# Mutations in a minibinder against a DUF7907 protein

The target is a DUF7907 domain-containing protein from Dothideomycetidae.

Target sequence: MHFSTIVSAFALAGTALAGINTTREYELRTLLKPGQEGKERFNDLWLVASHTGAGLNDGVFYSNRSYAAKGFENATNITQSDGQPFFNQLFDLGGTLPYDLYVQDVNFYAAWEPVRIDGGSGTGGFYMNSSGLQWNSAPSGPAGTDQFGGWLACEWWHGVPQLFAKWNYYDYENPSSCADIDLVPVYI

Starting binder sequence: MKLVVIEDGKVTARLDIDRKNKRVYLYKIDDNGEAHLTMEQPLKEKEIKSYIGLFRAQFKNVVEEDD

The two are predicted to dock like this:
């Protein structure tokens, strides 16, 4: 019963290694928002962690589901107005430590930001609604301070579409290389 | 306008902003110095700062070159 021995050792180390939860994993699929003529190439793609360095990944989109990152929710102690917790969006990439979805705040001139999948325990603010995965940019702030404007899939660096987050306070049209998409969970 | 990434004394990426022809180009420069186009799109003037911001967010050691 070698699994029992290994599981016992990991259970003891698991009190120090808690972070991967396999009980309700999902893969995130793009759904192209309506009204975007000529953007069909951004529909029905799977979110993948694309390696950029040690513990560092960009979020990209592949048509082949076998590459999809396995996501899971990790509840935070900050609650939405309906009482449900905001969560960390985490990923099980096959190791013992999670990777987190992380919206960067580094683009001082634009309506959209890079989104990373980096080793870590999460930055909070994520929730699900009928359109899929959402992000509140100010989960601890007063009502009305959230500036999240949705997800973008954009042609950019990796030869496949890349995930960006849009701010709702800029009055820019999307770049022609981008499409507004929803990230729909598909449970495994 | 061109922005380049320099790593270990080599150019590894280039963003070309062509206002005259209203195009933007993004290149990955391989170890042999060959440029591989990863993105080419029509360019609106109001998008220029956005492309520069994305490029500087993704990369370190970004140097501007004049056209």
């Amino acid at each position: 019963m070698h699994f029992s021995t290994i599981v016992s050792a990991f259970a003891l180390a698991g009190t120090a290694l808690a972070g991967i939860n396999t009980t309700r994993e999902y893969e995130l699929r793009t759904l192209l928002k309506p009204g975007q003529e000529g953007k069909e190439r951004f529909n029905d793609l799977w979110l993948v962690a694309s390696h950029t360095g040690a513990g560092l990944n960009d979020g990209v989109f592949y048509s082949n589901r076998s590459y999809a990152a396995k996501g899971f929710e990790n509840a935070t102690n900050i609650t939405q107005s309906d009482g449900q917790p905001f969560f960390n969006q985490l990923f099980d990439l096959g190791g013992t430590l999670p990777y987190d979805l992380y919206v960067q705040d580094v683009n001082f001139y634009a309506a959209w930001e890079p989104v990373r999948i980096d080793g870590g325990s999460g930055t909070g603010g994520f929730y699900m609604n009928s359109s899929g995965l959402q992000w509140n940019s100010a989960p601890s702030g007063p009502a009305g301070t959230d500036q999240f404007g949705g997800w973008l899939a954009c042609e950019w660096w990796h030869g496949v579409p890349q995930l960006f987050a849009k701010w709702n306070y800029y009055d820019y049209e999307n770049p022609s290389s981008c499409a507004d998409i929803d990230l729909v969970p598909v449970y495994i | 306008m061109k922005l380049v990434v320099i790593e270990d004394g080599k150019v590894t990426a280039r963003l070309d902003i062509d206002r005259k022809n209203k195009r933007v180009y993004l290149y990955k420069i391989d170890d042999n110095g060959e440029a591989h186009l990863t993105m080419e799109q029509p360019l609106k003037e109001k998008e220029i700062k956005s492309y520069i911001g994305l490029f500087r967010a993704q990369f370190k050691n970004v140097v501007e070159e004049d056209d």

All structures and outcomes here are computed, so every verdict on binding is a prediction and not an assay result.

## Step 1: S50->F

S50, in the binder's helix, rests against target A110 and W112. With S50->F, the predicted binding outlook is negative relative to the starting design, which remains the baseline. The phenylalanine touches target A110 and A111 but leaves W112, suggesting that the ring is too large to sit where the serine does.

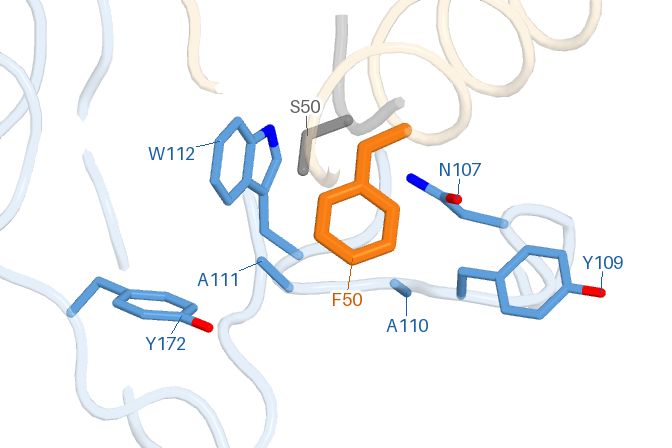
S50->F near target A110, A111 and W112, with the old side chain gray, the new one orange and target residues blue. Each close-up shows one of several predicted models, with close polar atoms joined by dashes; the text counts only contacts that most of the models share.

## Step 2: E47->D and S50->F

This step pairs S50->F with shortening binder E47, a helix residue that only grazes the target's E173 to S176 loop. Predicted binding comes out weaker than for the baseline, and both mutations are dropped.

D47 touches target P175 and hydrogen bonds to S176, while F50 meets W112, C154, P175 and C178. However, binder T38 loses its hydrogen bond to the backbone of target W156, and binder L54 leaves target W112. The new contacts may come at the expense of the fit elsewhere.

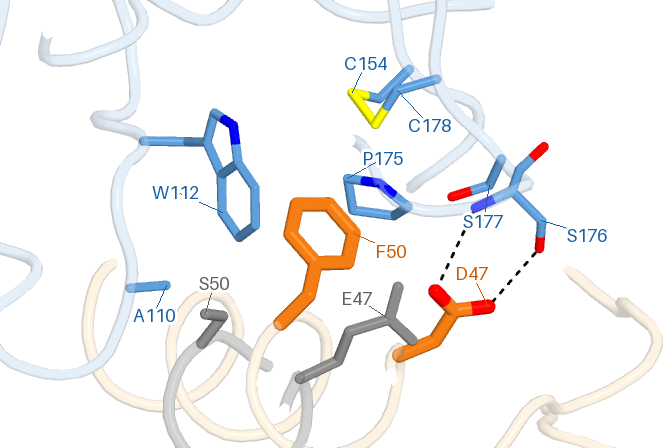
E47->D and S50->F with target W112, C154, P175, S176 and C178.

## Step 3: E47->D

Here binder E47, with its marginal hold on the target loop, is shortened on its own. The modeled complex is destabilized, so E47 stays. The aspartate has no lasting target contact, although binder Q58 gains hydrogen bonds to target D58 and Q162. Glutamate's extra reach may matter, but so faint an original contact explains little.

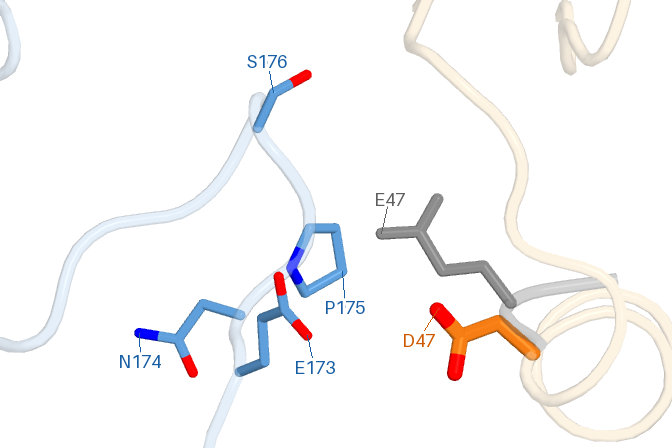
E47->D beside target E173, N174, P175 and S176.

## Step 4: A57->F and F59->W

Binder A57, late in the helix, touches target V106, and F59, in the following loop, lies against target W157. With A57->F and F59->W, predicted affinity falls sharply, and neither is kept. Each larger side chain retains the same partner and finds no other. Crowding is plausible, but the contacts do not account for the drop or show which mutation causes it.

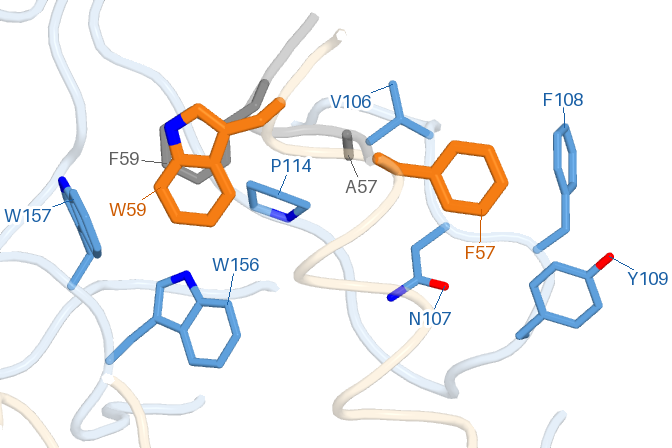
A57->F and F59->W with target V106 and W157.

## Step 5: L54->Y

Binder L54 extends from the helix into a hydrophobic patch formed by target W112, P114, W156 and F164. The predicted outlook for L54->Y is strongly negative, and the baseline keeps leucine. Tyrosine adds a hydrogen bond to target Q162 but gives up W112. A long, rigid ring with a polar tip probably fits this patch less well than an aliphatic chain.

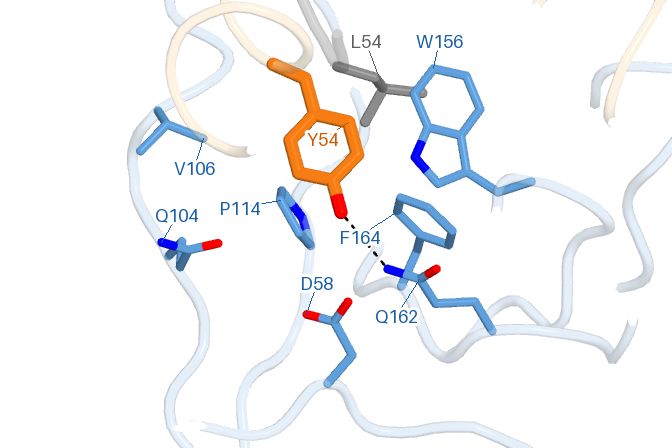
L54->Y among target P114, W156, Q162 and F164.

## Step 6: G53->T

G53, in the binder's helix, just brushes target N107. With G53->T, predicted binding comes out about equal to the baseline, which is unchanged. Threonine reaches target Y109, and binder S50 and Q58 pick up hydrogen bonds to target N107 and D58, respectively. Binder L54 loses target F164, however, so the gains and the loss may cancel.

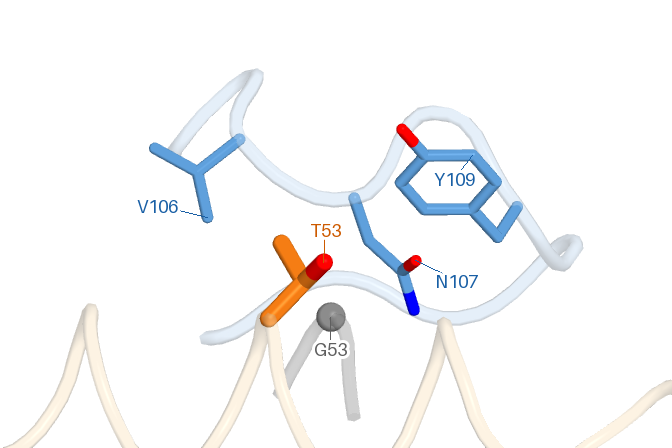
G53->T near target V106, N107 and Y109.

## Step 7: Q41->V and K49->I

Binder Q41, in the fourth strand, hydrogen bonds to target E155 and touches S177, while K49 in the helix lies against target Y109. When Q41->V and K49->I are modeled together, the complex is stabilized, and this design becomes the baseline.

V41 trades the hydrogen bond for contact with target S176 and S177. I49 keeps target Y109, offering its ring a fully nonpolar partner. Binder E47 also settles against target P175 and bonds to the S176 backbone, while binder Y51 leaves target W156. Compact hydrophobic side chains may seat the binder better, though neither mutation can be credited alone.

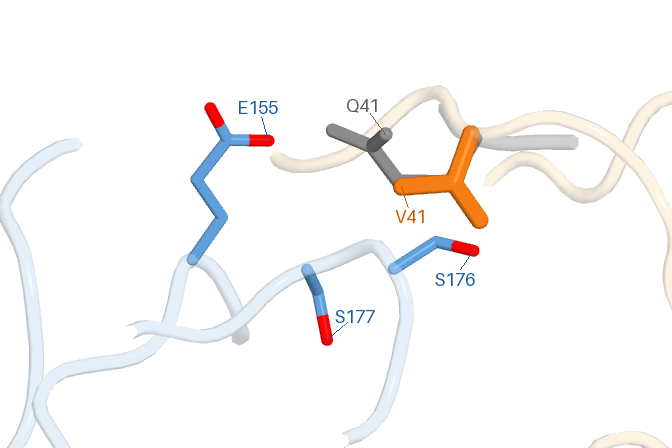
Q41->V with target E155, S176 and S177.

## Step 8: Y51->F

Binder Y51, in the helix, now touches target W112. With Y51->F, predicted affinity falls, so tyrosine stays. Phenylalanine keeps that contact and adds target W156, while binder V41 loses target S176. Only the hydroxyl has been removed, which suggests that it is useful near the target's serine-bearing loop, although the contacts give no direct explanation.

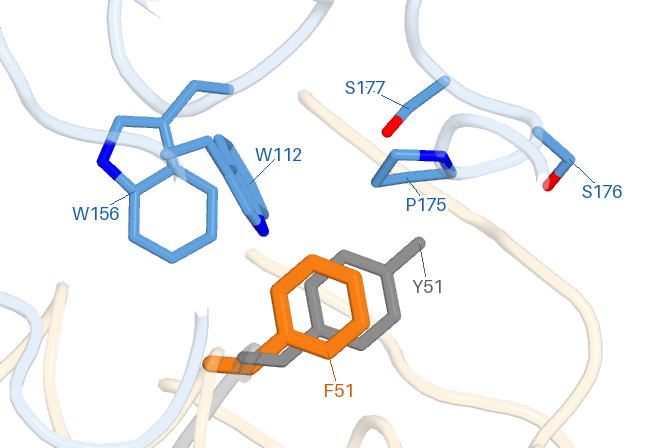
Y51->F with target W112, W156, P175, S176 and S177.

## Step 9: L54->M

Binder L54 still occupies the patch of target W112, P114, W156 and F164. For L54->M, the predicted outlook is negative, and the mutation is set aside. Methionine touches the same residues, but elsewhere binder M39 loses target E155, V41 loses target S176, and E47 loses its bond to the S176 backbone. In this background, the cost may lie in a small shift of the binder that loosens those contacts.

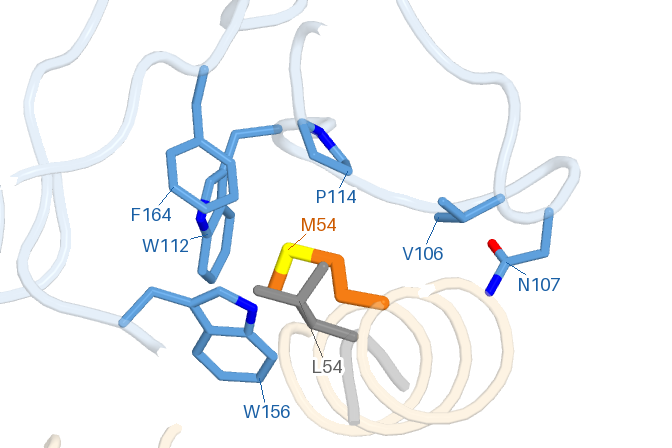
L54->M among target W112, P114, W156 and F164.

## Step 10: E47->K

In this baseline, binder E47 lies against target P175 and hydrogen bonds to both the backbone and side chain of S176. With E47->K, predicted binding comes out much weaker, and E47 is retained. Lysine bonds only to the backbone of target E173. Its amine cannot accept hydrogen bonds as a carboxylate does, so the likely cost is the lost hold on S176, which the nearby acidic residues do not repay.

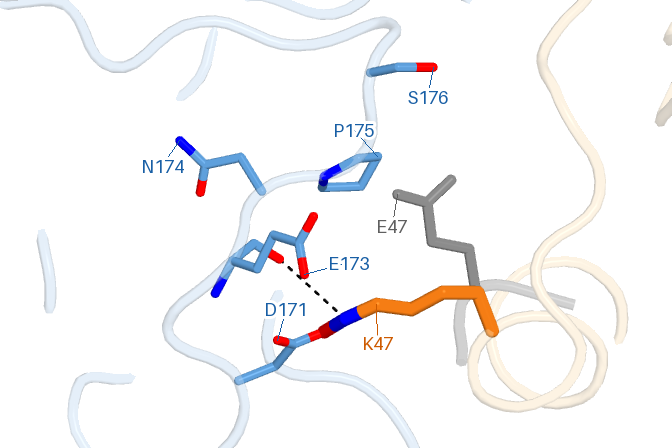
E47->K with target E173, P175 and S176.

## Step 11: M39->Y

Binder M39, in the fourth strand, touches target E155 and W156. When M39->Y is modeled, the complex is destabilized, and the baseline stands. Tyrosine keeps both partners and adds a hydrogen bond to target S177. Its binder neighbor T38, however, loses both target W157 and the bond to the W156 backbone. The ring may push this strand away from the tryptophans.

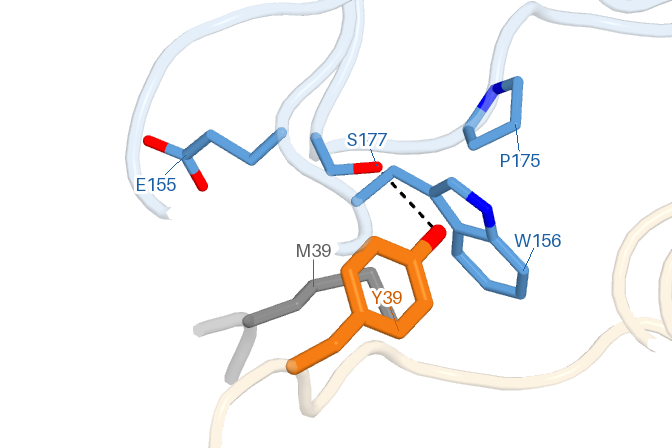
M39->Y with target E155, W156 and S177.

## Step 12: S50->V

Binder S50 sits against target W112 in the current baseline. With S50->V, predicted affinity falls steeply, and serine stays. No reliable bound arrangement emerges, so there are no new contacts to interpret. Valine and phenylalanine are both larger than serine and lack its hydroxyl, so their results together suggest that this site prefers a small polar residue.

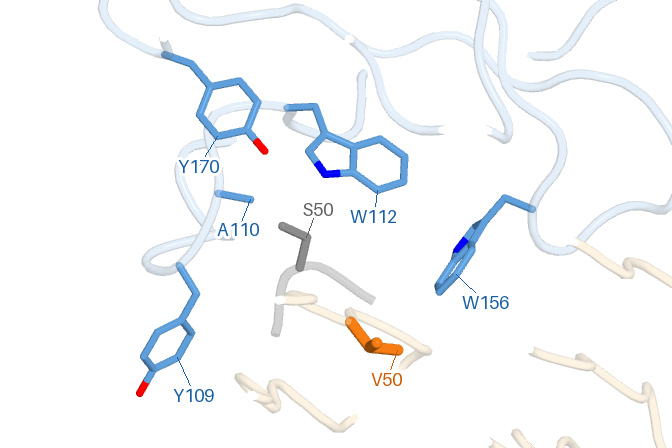
S50->V overlaid on the earlier design's bound position, near target A110 and W112.

## Step 13: F55->Q

Binder F55, in the helix, lies against target W156. The predicted outlook for F55->Q is strongly negative, and the mutation is discarded. The variant cannot be placed on the target with any certainty. Polar glutamine is presumably a poor substitute for a ring against tryptophan, and it may also weaken the binder's own core.

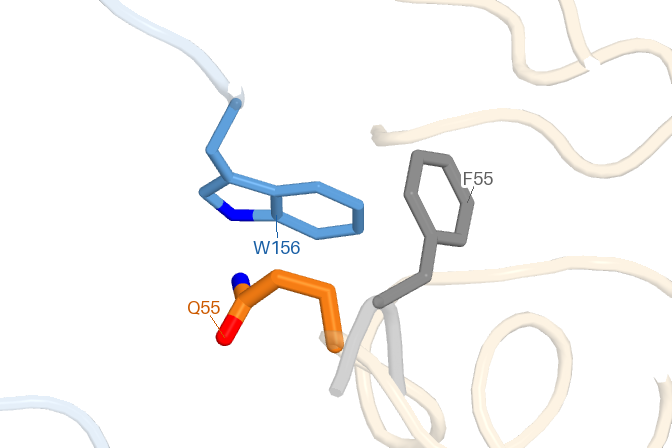
F55->Q overlaid on the earlier design's bound position, beside target W156.

## Step 14: Q58->F

Binder Q58, at the end of the helix, hydrogen bonds to target W156 and touches W157. With Q58->F, predicted binding comes out stronger than for the baseline, and the mutation is carried forward.

The ring contacts target D58, P114, W156, W157 and Q162. It probably extends the hydrophobic cluster around binder L54, burying enough surface to outweigh the lost hydrogen bond. Elsewhere, binder Y51 gains target P175 and binder A57 gains target N107, while the salt bridge from binder K44 to target E173 disappears.

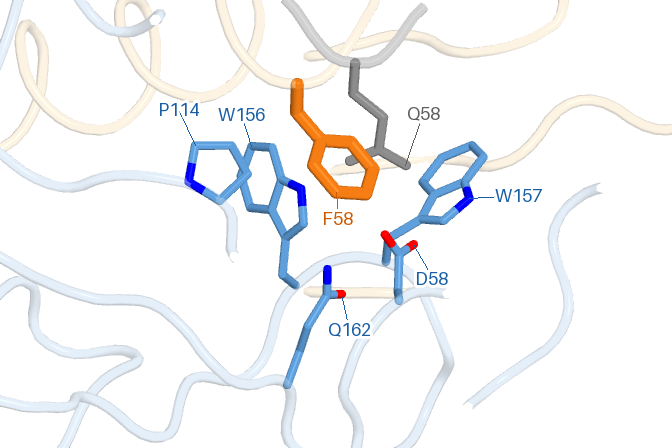
Q58->F among target D58, P114, W156, W157 and Q162.

## Step 15: L26->P

Binder L26, in the third strand, touches target W156 and W157. When L26->P is modeled, the complex is severely destabilized, so leucine stays. The prediction yields no dependable binding arrangement. Proline lacks a backbone amide hydrogen and fits poorly within a strand, so it likely distorts the sheet as well as removing leucine's contact with the tryptophans.

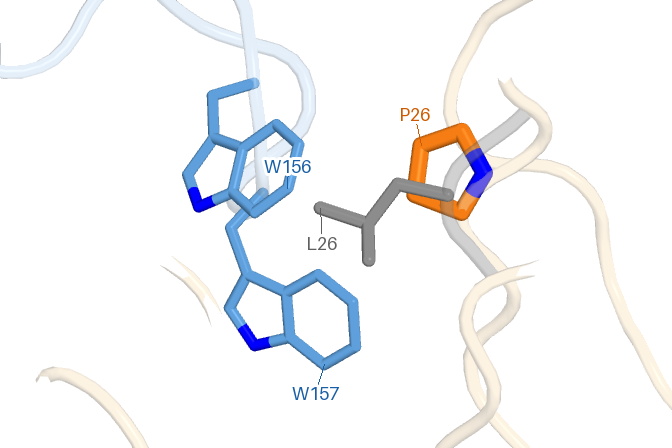
L26->P near target W156 and W157.

## Step 16: K44->R

Binder K44, in the loop before the helix, now hydrogen bonds to target S176. With K44->R, predicted affinity falls, and the baseline keeps lysine. Arginine preserves the charge but only skims S176. Its broad guanidinium group may be harder to position here than lysine's compact amine.

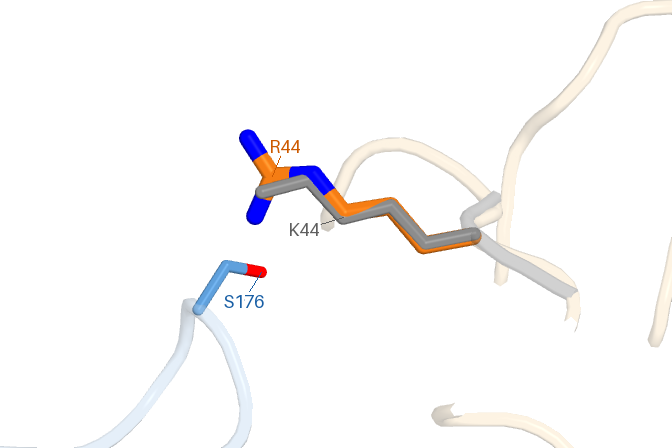
K44->R beside target S176.

## Step 17: L54->M

Binder L54 still contacts target W112, P114, W156 and F164, but now has F58 one helical turn away. In this setting, the predicted outlook for L54->M is positive, and the design becomes the baseline.

Methionine retains the whole patch and adds target E113. Binder S50 gains a hydrogen bond to target W112, while binder K44 loses its bond to target S176. This mutation was unfavorable in step 9, and the two backgrounds differ only by Q58->F. The phenylalanine may steady the helix on the target so that flexible methionine can fill the patch to advantage.

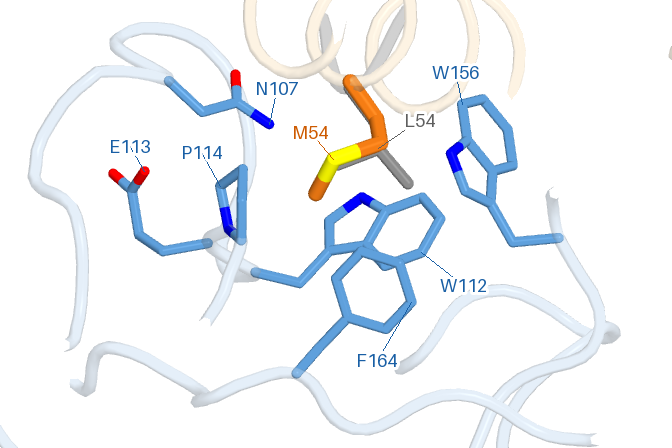
L54->M among target W112, E113, P114, W156 and F164.

## Step 18: V41->W

Binder V41, in the fourth strand, touches target S177. With V41->W, predicted binding comes out far weaker than for the baseline, and valine stays.

Tryptophan hydrogen bonds to target E155 and lies against E155, W156 and S177. Meanwhile, binder T38 loses its bond to the target W156 backbone, binder I49 leaves target Y109, and binder S50 no longer hydrogen bonds to target W112. The large ring seems to lever the binder out of position, much as tyrosine may do at position 39.

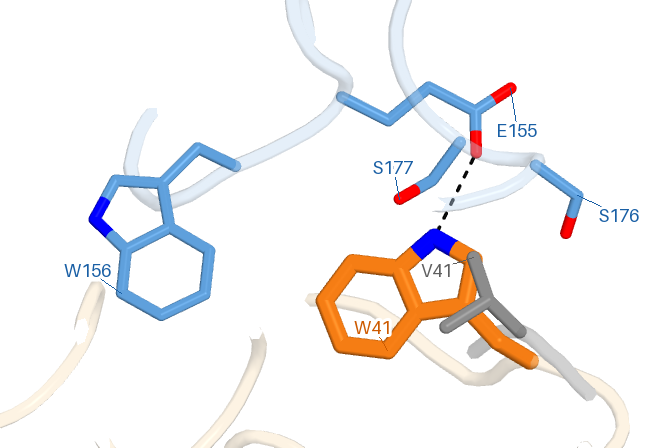
V41->W with target E155, W156 and S177.

## The resulting design

The best design carries Q41->V, K49->I, Q58->F and L54->M, and it is predicted to bind far better than the starting design, with a confidently modeled interface.

Final binder sequence: MKLVVIEDGKVTARLDIDRKNKRVYLYKIDDNGEAHLTMEVPLKEKEIISYIGMFRAFFKNVVEEDD

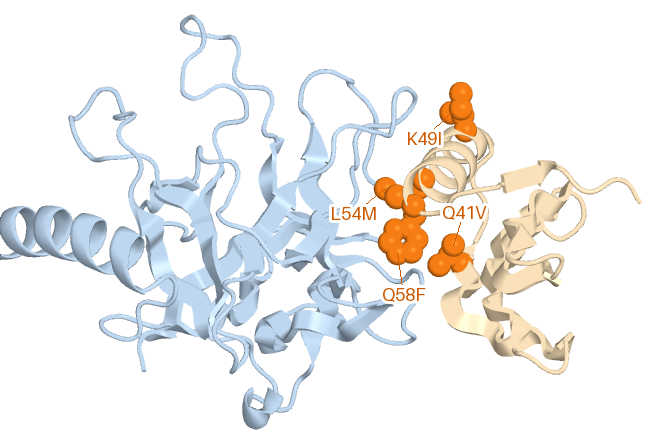
The final complex, with the target pale blue, the binder pale orange and the side chains that differ from the start as orange spheres.

## What the predictions favor at this target

The predictions favor hydrophobic cover for target W156 and W157 and for the adjoining patch of W112, P114 and F164. Binder L26, M39, F55, F58 and F59 gather around W156 and W157, while binder T38 hydrogen bonds to the W156 backbone. Binder position 58 does better with phenylalanine than glutamine. Position 54 suits an aliphatic chain, with methionine preferred to leucine only once F58 is present.

Along the target's E173 to S177 loop, the models favor retaining polar binder groups. In the final design, binder E47 bonds to target S176, binder Y51 bonds to target S176 and S177, and binder K46 forms a salt bridge with target E173. Binder position 50 prefers serine beside target W112, and lysine is favored over arginine at 44. Compact, nonpolar V41 and I49 are supported as a pair.

The predictions disfavor large rings at binder positions 39, 41, 50 and 54, and enlarging 57 and 59 together. They also disfavor valine at 50, aspartate or lysine at 47, phenylalanine at 51, glutamine at 55 and proline at 26. Added contacts are a poor guide when they displace existing ones: every variant that loses the bond from binder T38 to target W156 is predicted to bind more weakly.